The target is a STAS domain-containing protein from Streptacidiphilus.

Target sequence: MDADPALAVVVLEHGSVAEVLLAGELDVEAAPRLRVAVTQILIDPQVRRIDVDVSLVNFCDSSGLTALIRARVQARGFGVPLCLVRVGPRLRRLLRLTGLWDVLDCTGVEDVP

Starting antibody Fv, with heavy (HC) and light (LC) chains each numbered sequentially: VH: QVQLVQSGAEVKKPGSSVKVSCKASGGSFSFILISWVRQAPGQGLEWMGWILTTLGYTNYAQKFQGRVIITADESSNTAYMELNSLKSEDTAVYYCAKSREKEGPGGLYKVFSFIDIWGQGTMVTVSS VL: DIVLTQTPLSLPVSLGDQASISCRSSQSLLHSDGNTNLHWYLQKPGQSPKLLIYKVSNRFSGVPDRFSGSGSGTDFTLKISRVEAEDLGVYFCSQNDYKYPYTFGAGTKLELK

Predicted complex (target, then binder):
Amino acid sequence: MDADPALAVVVLEHGSVAEVLLAGELDVEAAPRLRVAVTQILIDPQVRRIDVDVSLVNFCDSSGLTALIRARVQARGFGVPLCLVRVGPRLRRLLRLTGLWDVLDCTGVEDVP
Amino acid sequence: QVQLVQSGAEVKKPGSSVKVSCKASGGSFSFILISWVRQAPGQGLEWMGWILTTLGYTNYAQKFQGRVIITADESSNTAYMELNSLKSEDTAVYYCAKSREKEGPGGLYKVFSFIDIWGQGTMVTVSS
Amino acid sequence: DIVLTQTPLSLPVSLGDQASISCRSSQSLLHSDGNTNLHWYLQKPGQSPKLLIYKVSNRFSGVPDRFSGSGSGTDFTLKISRVEAEDLGVYFCSQNDYKYPYTFGAGTKLELK
Repeated sequence: MDADPALAVVVLEHGSVAEVLLAGELDVEAAPRLRVAVTQILIDPQVRRIDVDVSLVNFCDSSGLTALIRARVQARGFGVPLCLVRVGPRLRRLLRLTGLWDVLDCTGVEDVP
Repeated sequence: QVQLVQSGAEVKKPGSSVKVSCKASGGSFSFILISWVRQAPGQGLEWMGWILTTLGYTNYAQKFQGRVIITADESSNTAYMELNSLKSEDTAVYYCAKSREKEGPGGLYKVFSFIDIWGQGTMVTVSS
Repeated sequence: DIVLTQTPLSLPVSLGDQASISCRSSQSLLHSDGNTNLHWYLQKPGQSPKLLIYKVSNRFSGVPDRFSGSGSGTDFTLKISRVEAEDLGVYFCSQNDYKYPYTFGAGTKLELK
């Protein structure tokens, strides 16, 4: 298909850590795309942790937050921790207001070297 | 299959800047990871940073943070590395290098940690 | 930063000899046995580096089977069972850790006696 998806997903493979870079809009239409990506990562038995880099996410609504929570639950079912990293100021505010900052084990943009 | 062809040698004075180009041909320039690695004469290899093309996401070695700018131009399939405030110790061969990638189902892009393709290198000499 | 120490720095050989090159990391690279991002490159005189072995022991496409890699944790070895003239040059190990920067060993020069 020639339609551009609202969310791009790139996996940087570093052995036991999968670094998942998300770019674009994290909403109801992006949720299946995230689910498929996390599933593909989890079938590799060598992966021991997933870090989801959200620094290029420019929009996130409640459906997007639900998708992240579901991705974490999916990973937990395989015994694999999933964390949000490089969280920007706008998404940080949303995660704090919704009480999800600690739930998703987040770190912010300013905390990255 | 993919080839990385770099711009020619440069002679620069201390305090100036250099911008080295790296043109990719024979393959896709979308969602690839291009590293820049330098080698001073008689020395080993030093990683400077990378860019993930299409998204423009960069990662720089702390040693070069603030002096290096890595960019990519999708319309010309070319990556660039600009190094500012040159010193004599910046004299080196500069390589661009591509990590192995794999396109998966549903537009998922996987990028491996190892480099599979290197450019031919660009000699940059910094002398007064 | 992870420091890779190669020994020897110079390895004089006769054609047909077995050669062994060591790479020791300042930190354990073990994420799991099959998942260590330790790679080997050969740089022939006047050329750019070329990949030989990725993830400790996997020969890259077109690399002859006289090259083999092994190791775990902090200690890694590249072996050449019978050195040929085309094998002469400088061998580098590299590690490509999730926590940047990527680093290289200082190199081992394989040269004729």

All structures and binding changes here were predicted by computer, not measured.

## Design 1: HC L33→A + HC L108→I

HC L33 in CDR-H1 had no steady target contact, while HC L108 in CDR-H3 lay against target V9, V11, A37 and Q40. The pair gave a large predicted gain and became the parent. HC I108 settled against target V9, V36 and A37, perhaps fitting this hydrophobic strand-and-helix patch better. HC A33 made no contact, but an indirect contribution remained possible.

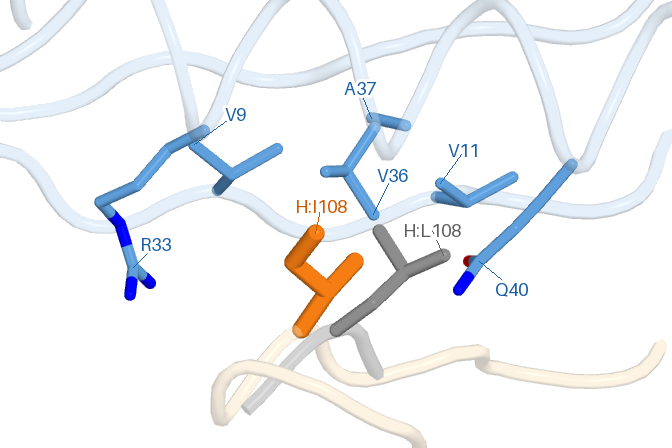
HC L108→I near target V9, V36 and A37, with the old side chain gray, the new one orange and target residues blue. In every panel, a dashed line is a polar contact in that particular model; a bond that most other predictions lack is treated as absent in the text.

## Design 2: HC Y57→L + LC Y98→N

HC Y57 in CDR-H2 hydrogen-bonded to target E19, D53 and R86 and touched L21 and L56. LC Y98 in CDR-L3 met target H14, V17, E19 and D51. The predicted effect was negative. HC L57 kept only target L21, and LC N98 disengaged, so either smaller side chain could have been responsible.

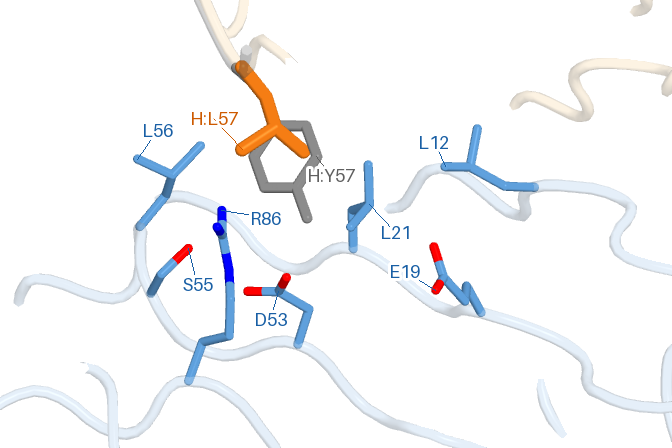
HC Y57→L near target E19, L21, D53 and R86.

## Design 3: LC Y102→Q

This CDR-L3 tyrosine only grazed target H14, yet replacing it was predicted to impair binding. Glutamine found no steady partner, and neighboring LC Y98 lost target V17 and E19 while gaining L12. The ring may have helped position its loop.

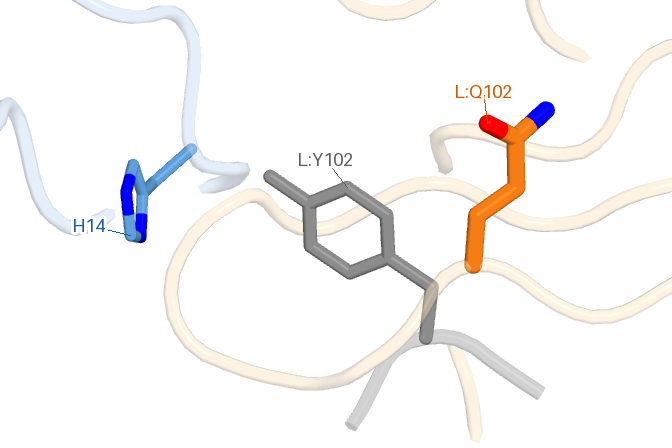
LC Y102→Q near target H14.

## Design 4: HC Y57→E + LC H31→S

HC Y57 held its hydrogen bonds, while LC H31 in CDR-L1 brushed target S16, Q46 and R48. A large predicted loss followed. HC E57 formed a salt bridge with target R86 but sat close to D53, where repulsion was a plausible cost. LC S31 skimmed target Q46.

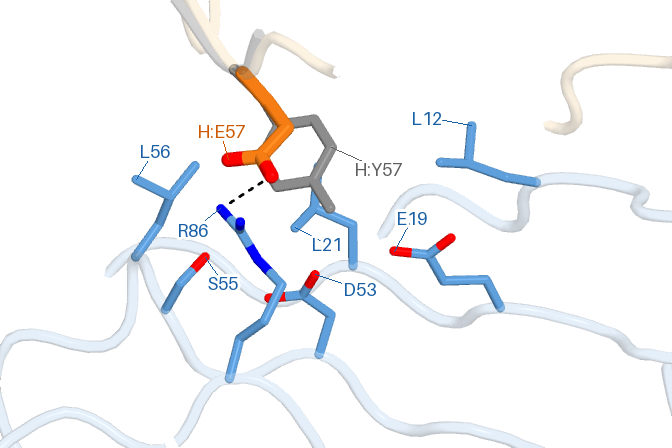
HC Y57→E near target D53 and R86.

## Design 5: HC I108→V

The isoleucine rested on target V9, V36 and A37. Shortening it left predicted binding about the same, and design 1 remained the parent. Valine kept target V9 and A37, suggesting that reaching V36 was dispensable.

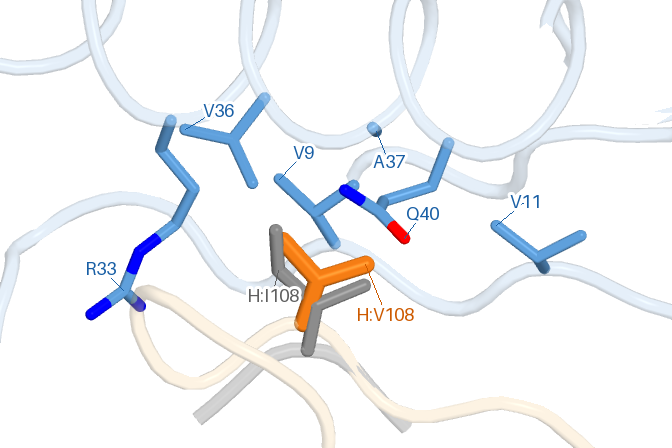
HC I108→V near target V9, V36 and A37.

## Design 6: LC H31→T

The histidine made only glancing contact with target S16, Q46 and R48. The predicted effect was neutral. Threonine touched target G15 and S16 just as lightly, as might be expected at an undemanding edge position.

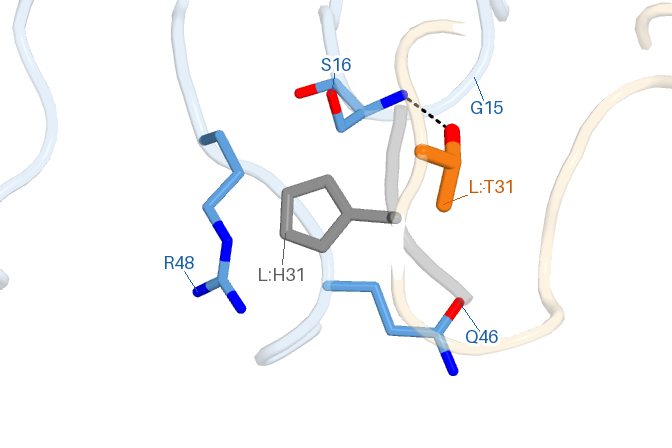
LC H31→T near target G15, S16, Q46 and R48.

## Design 7: HC I108→L

This mutation restored leucine where isoleucine met target V9, V36 and A37. The result was a predicted loss. Leucine touched the same residues as the tolerated valine, so contacts alone did not explain it. Branching at the beta carbon, shared by isoleucine and valine, may have suited the site better.

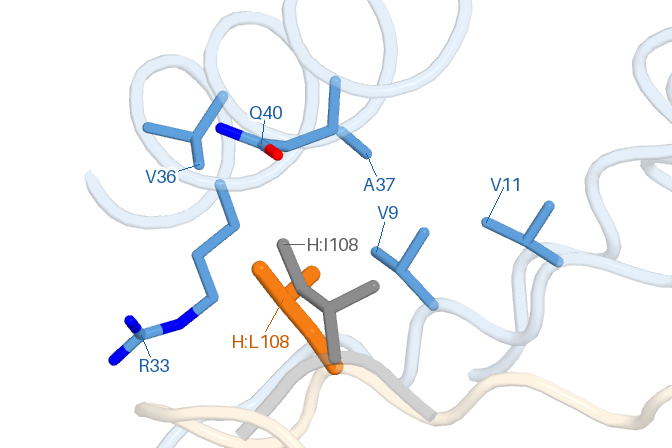
HC I108→L near target V9, V36 and A37.

## Design 8: HC K110→F

HC K110 in CDR-H3 formed a salt bridge with target E13. The mutation was predicted to improve binding, and this design became the parent. Phenylalanine lay against target V11 and Q40 instead. Covering that surface with a ring was probably worth more than a charge pair competing with water.

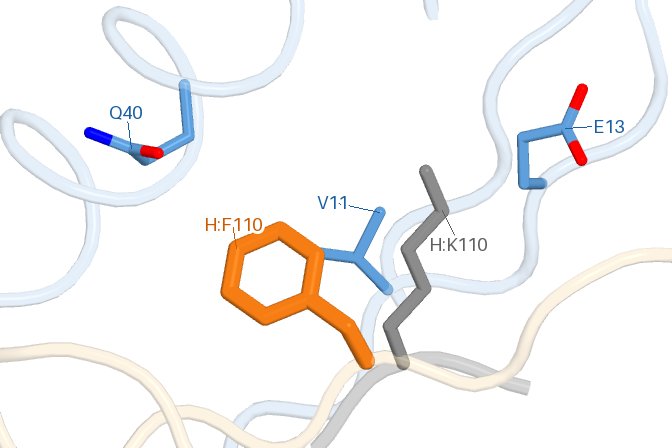
HC K110→F near target V11, E13 and Q40.

## Design 9: HC Y109→F

This CDR-H3 tyrosine paired its backbone with those of target V9 and V11 and leaned on V10. Predicted binding was essentially unchanged. Phenylalanine preserved all these contacts, implying that the hydroxyl added little.

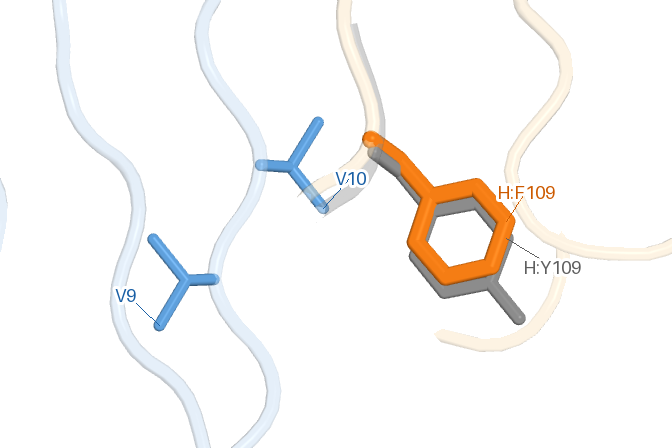
HC Y109→F near target V9 and V10.

## Design 10: HC V111→I

Further along CDR-H3, valine made backbone hydrogen bonds with target V11 and E13 and touched L12. There was no clear predicted gain or loss, so design 8 stayed the parent. Isoleucine made the same contacts, probably because both side chains suit an extended strand.

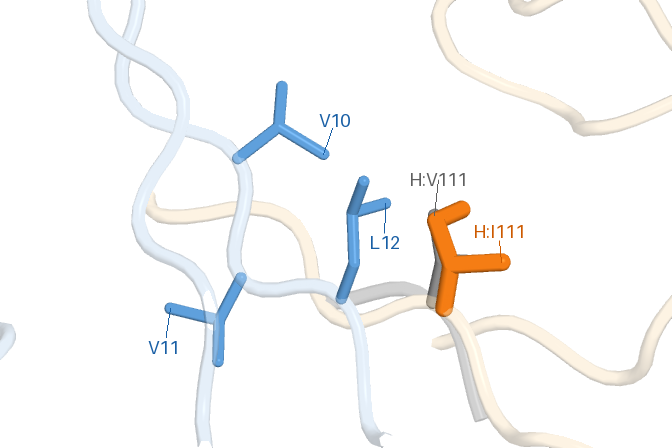
HC V111→I near target V10, V11 and L12.

## Design 11: HC W50→L + HC G106→Q + HC F110→M + LC Y100→Q

HC W50 in CDR-H2 covered target L12, the HC G106 backbone in CDR-H3 bonded to target R33, and HC F110 met target V11 and Q40. LC Y100 in CDR-L3 grazed target H14.

The predicted effect was strongly negative. HC L50 and LC Q100 lost contact, and HC M110 kept only target V11. HC Q106 retained its bond and added target V36. Stripping away aromatic rings likely hurt, though no mutation could be singled out.

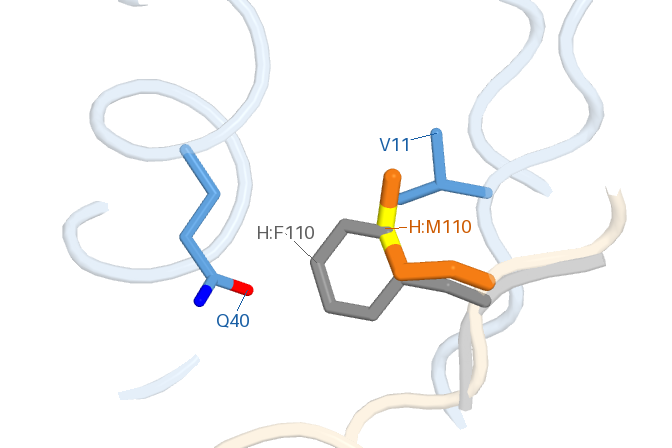
HC F110→M near target V11 and Q40.

## Design 12: HC G106→E + HC I108→Q + HC F110→K + LC D97→Y

The HC residues linked CDR-H3 to target R33, V9, V36, A37, V11 and Q40, while LC D97 in CDR-L3 brushed target H14, G15 and S16.

Together the mutations were predicted to impair binding severely. HC E106 disengaged, HC Q108 took over the backbone bond to target R33, and LC Y97 touched target S16. HC K110 now paired with target V9 and V11, formerly the role of HC Y109. Polar replacements may have pushed the loop out of register.

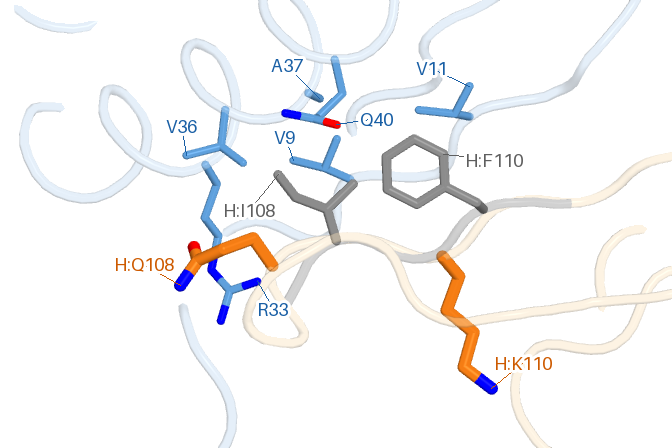
HC I108→Q + HC F110→K near target V9, V11, R33 and V36.

## Design 13: HC Y57→R + HC I108→T + HC F110→E + LC Y98→L

HC Y57 bonded to target E19 and D53, HC I108 and F110 covered the patch around target V9 and V11, and LC Y98 met target H14, V17 and D51.

This set produced a large predicted loss. HC R57 made salt bridges with target E19 and D53 but approached the like-charged R86. HC T108 barely reached the target, HC E110 sat near the acidic target E13, and LC L98 kept only target V17. Lost packing and repulsion probably outweighed the new bridges.

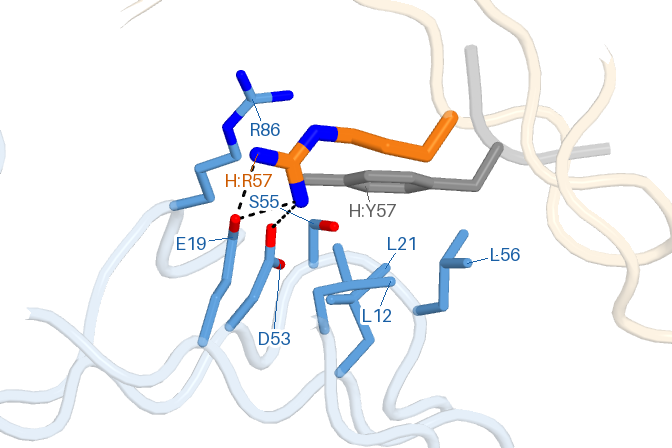
HC Y57→R near target E19, D53 and R86.

## Design 14: HC F31→Y + HC Y57→K + HC V111→I + LC T36→N

HC F31 in CDR-H1 rested on target A8 and V10, HC Y57 bonded to target E19 and D53, and HC V111 paired with the target strand. LC T36 in CDR-L1 had no steady contact.

The combination gave a predicted gain and was kept. HC Y31 held the same partners, HC I111 added target V10, and LC N36 remained out of contact. HC K57 retained target L21 and formed a salt bridge with D53, despite nearby R86. The HC S113 backbone also paired with target E13 again. HC V111→I had been neutral alone, and the credit could not be assigned to any one mutation.

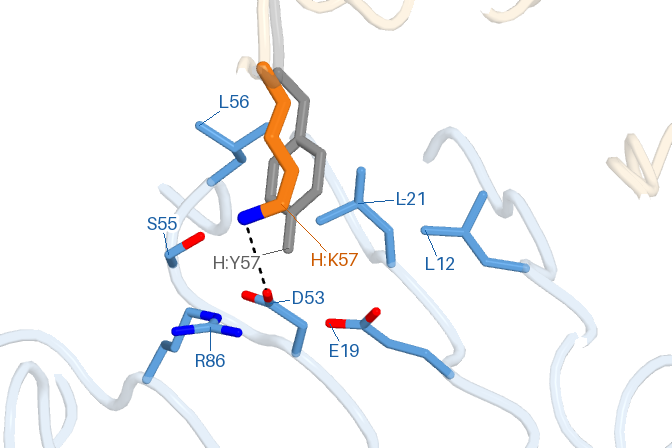
HC Y57→K near target L21, D53 and R86.

## What this target wants

Design 14 was the best overall, with a large predicted gain over the start from HC F31→Y + HC L33→A + HC Y57→K + HC L108→I + HC K110→F + HC V111→I + LC T36→N.

Final sequence: VH: QVQLVQSGAEVKKPGSSVKVSCKASGGSFSYIAISWVRQAPGQGLEWMGWILTTLGKTNYAQKFQGRVIITADESSNTAYMELNSLKSEDTAVYYCAKSREKEGPGGIYFIFSFIDIWGQGTMVTVSS VL: DIVLTQTPLSLPVSLGDQASISCRSSQSLLHSDGNNNLHWYLQKPGQSPKLLIYKVSNRFSGVPDRFSGSGSGTDFTLKISRVEAEDLGVYFCSQNDYKYPYTFGAGTKLELK

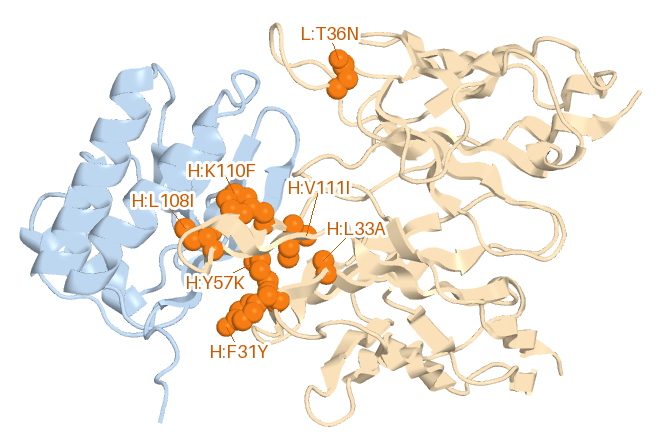
The final complex, with the target pale blue, the binder pale orange and mutated side chains as orange spheres.

The predictions favored a CDR-H3 that paired backbone to backbone with target V9, V11 and E13, flanked by hydrophobic packing. That meant isoleucine or valine at HC 108 and 111, phenylalanine over lysine at HC 110, and tyrosine or phenylalanine at HC 109.

Beside target L21, D53 and R86, the favored designs carried tyrosine or lysine at HC 57, though this position was never changed alone. The predictions also supported keeping LC Y102 and, less directly, HC W50 and LC Y98 and Y100.

They argued against leucine at HC 108. On evidence from combined mutations, they also disfavored polar residues at HC 108 and acidic side chains near target E13 or D53. A new salt bridge was no guarantee of a predicted gain.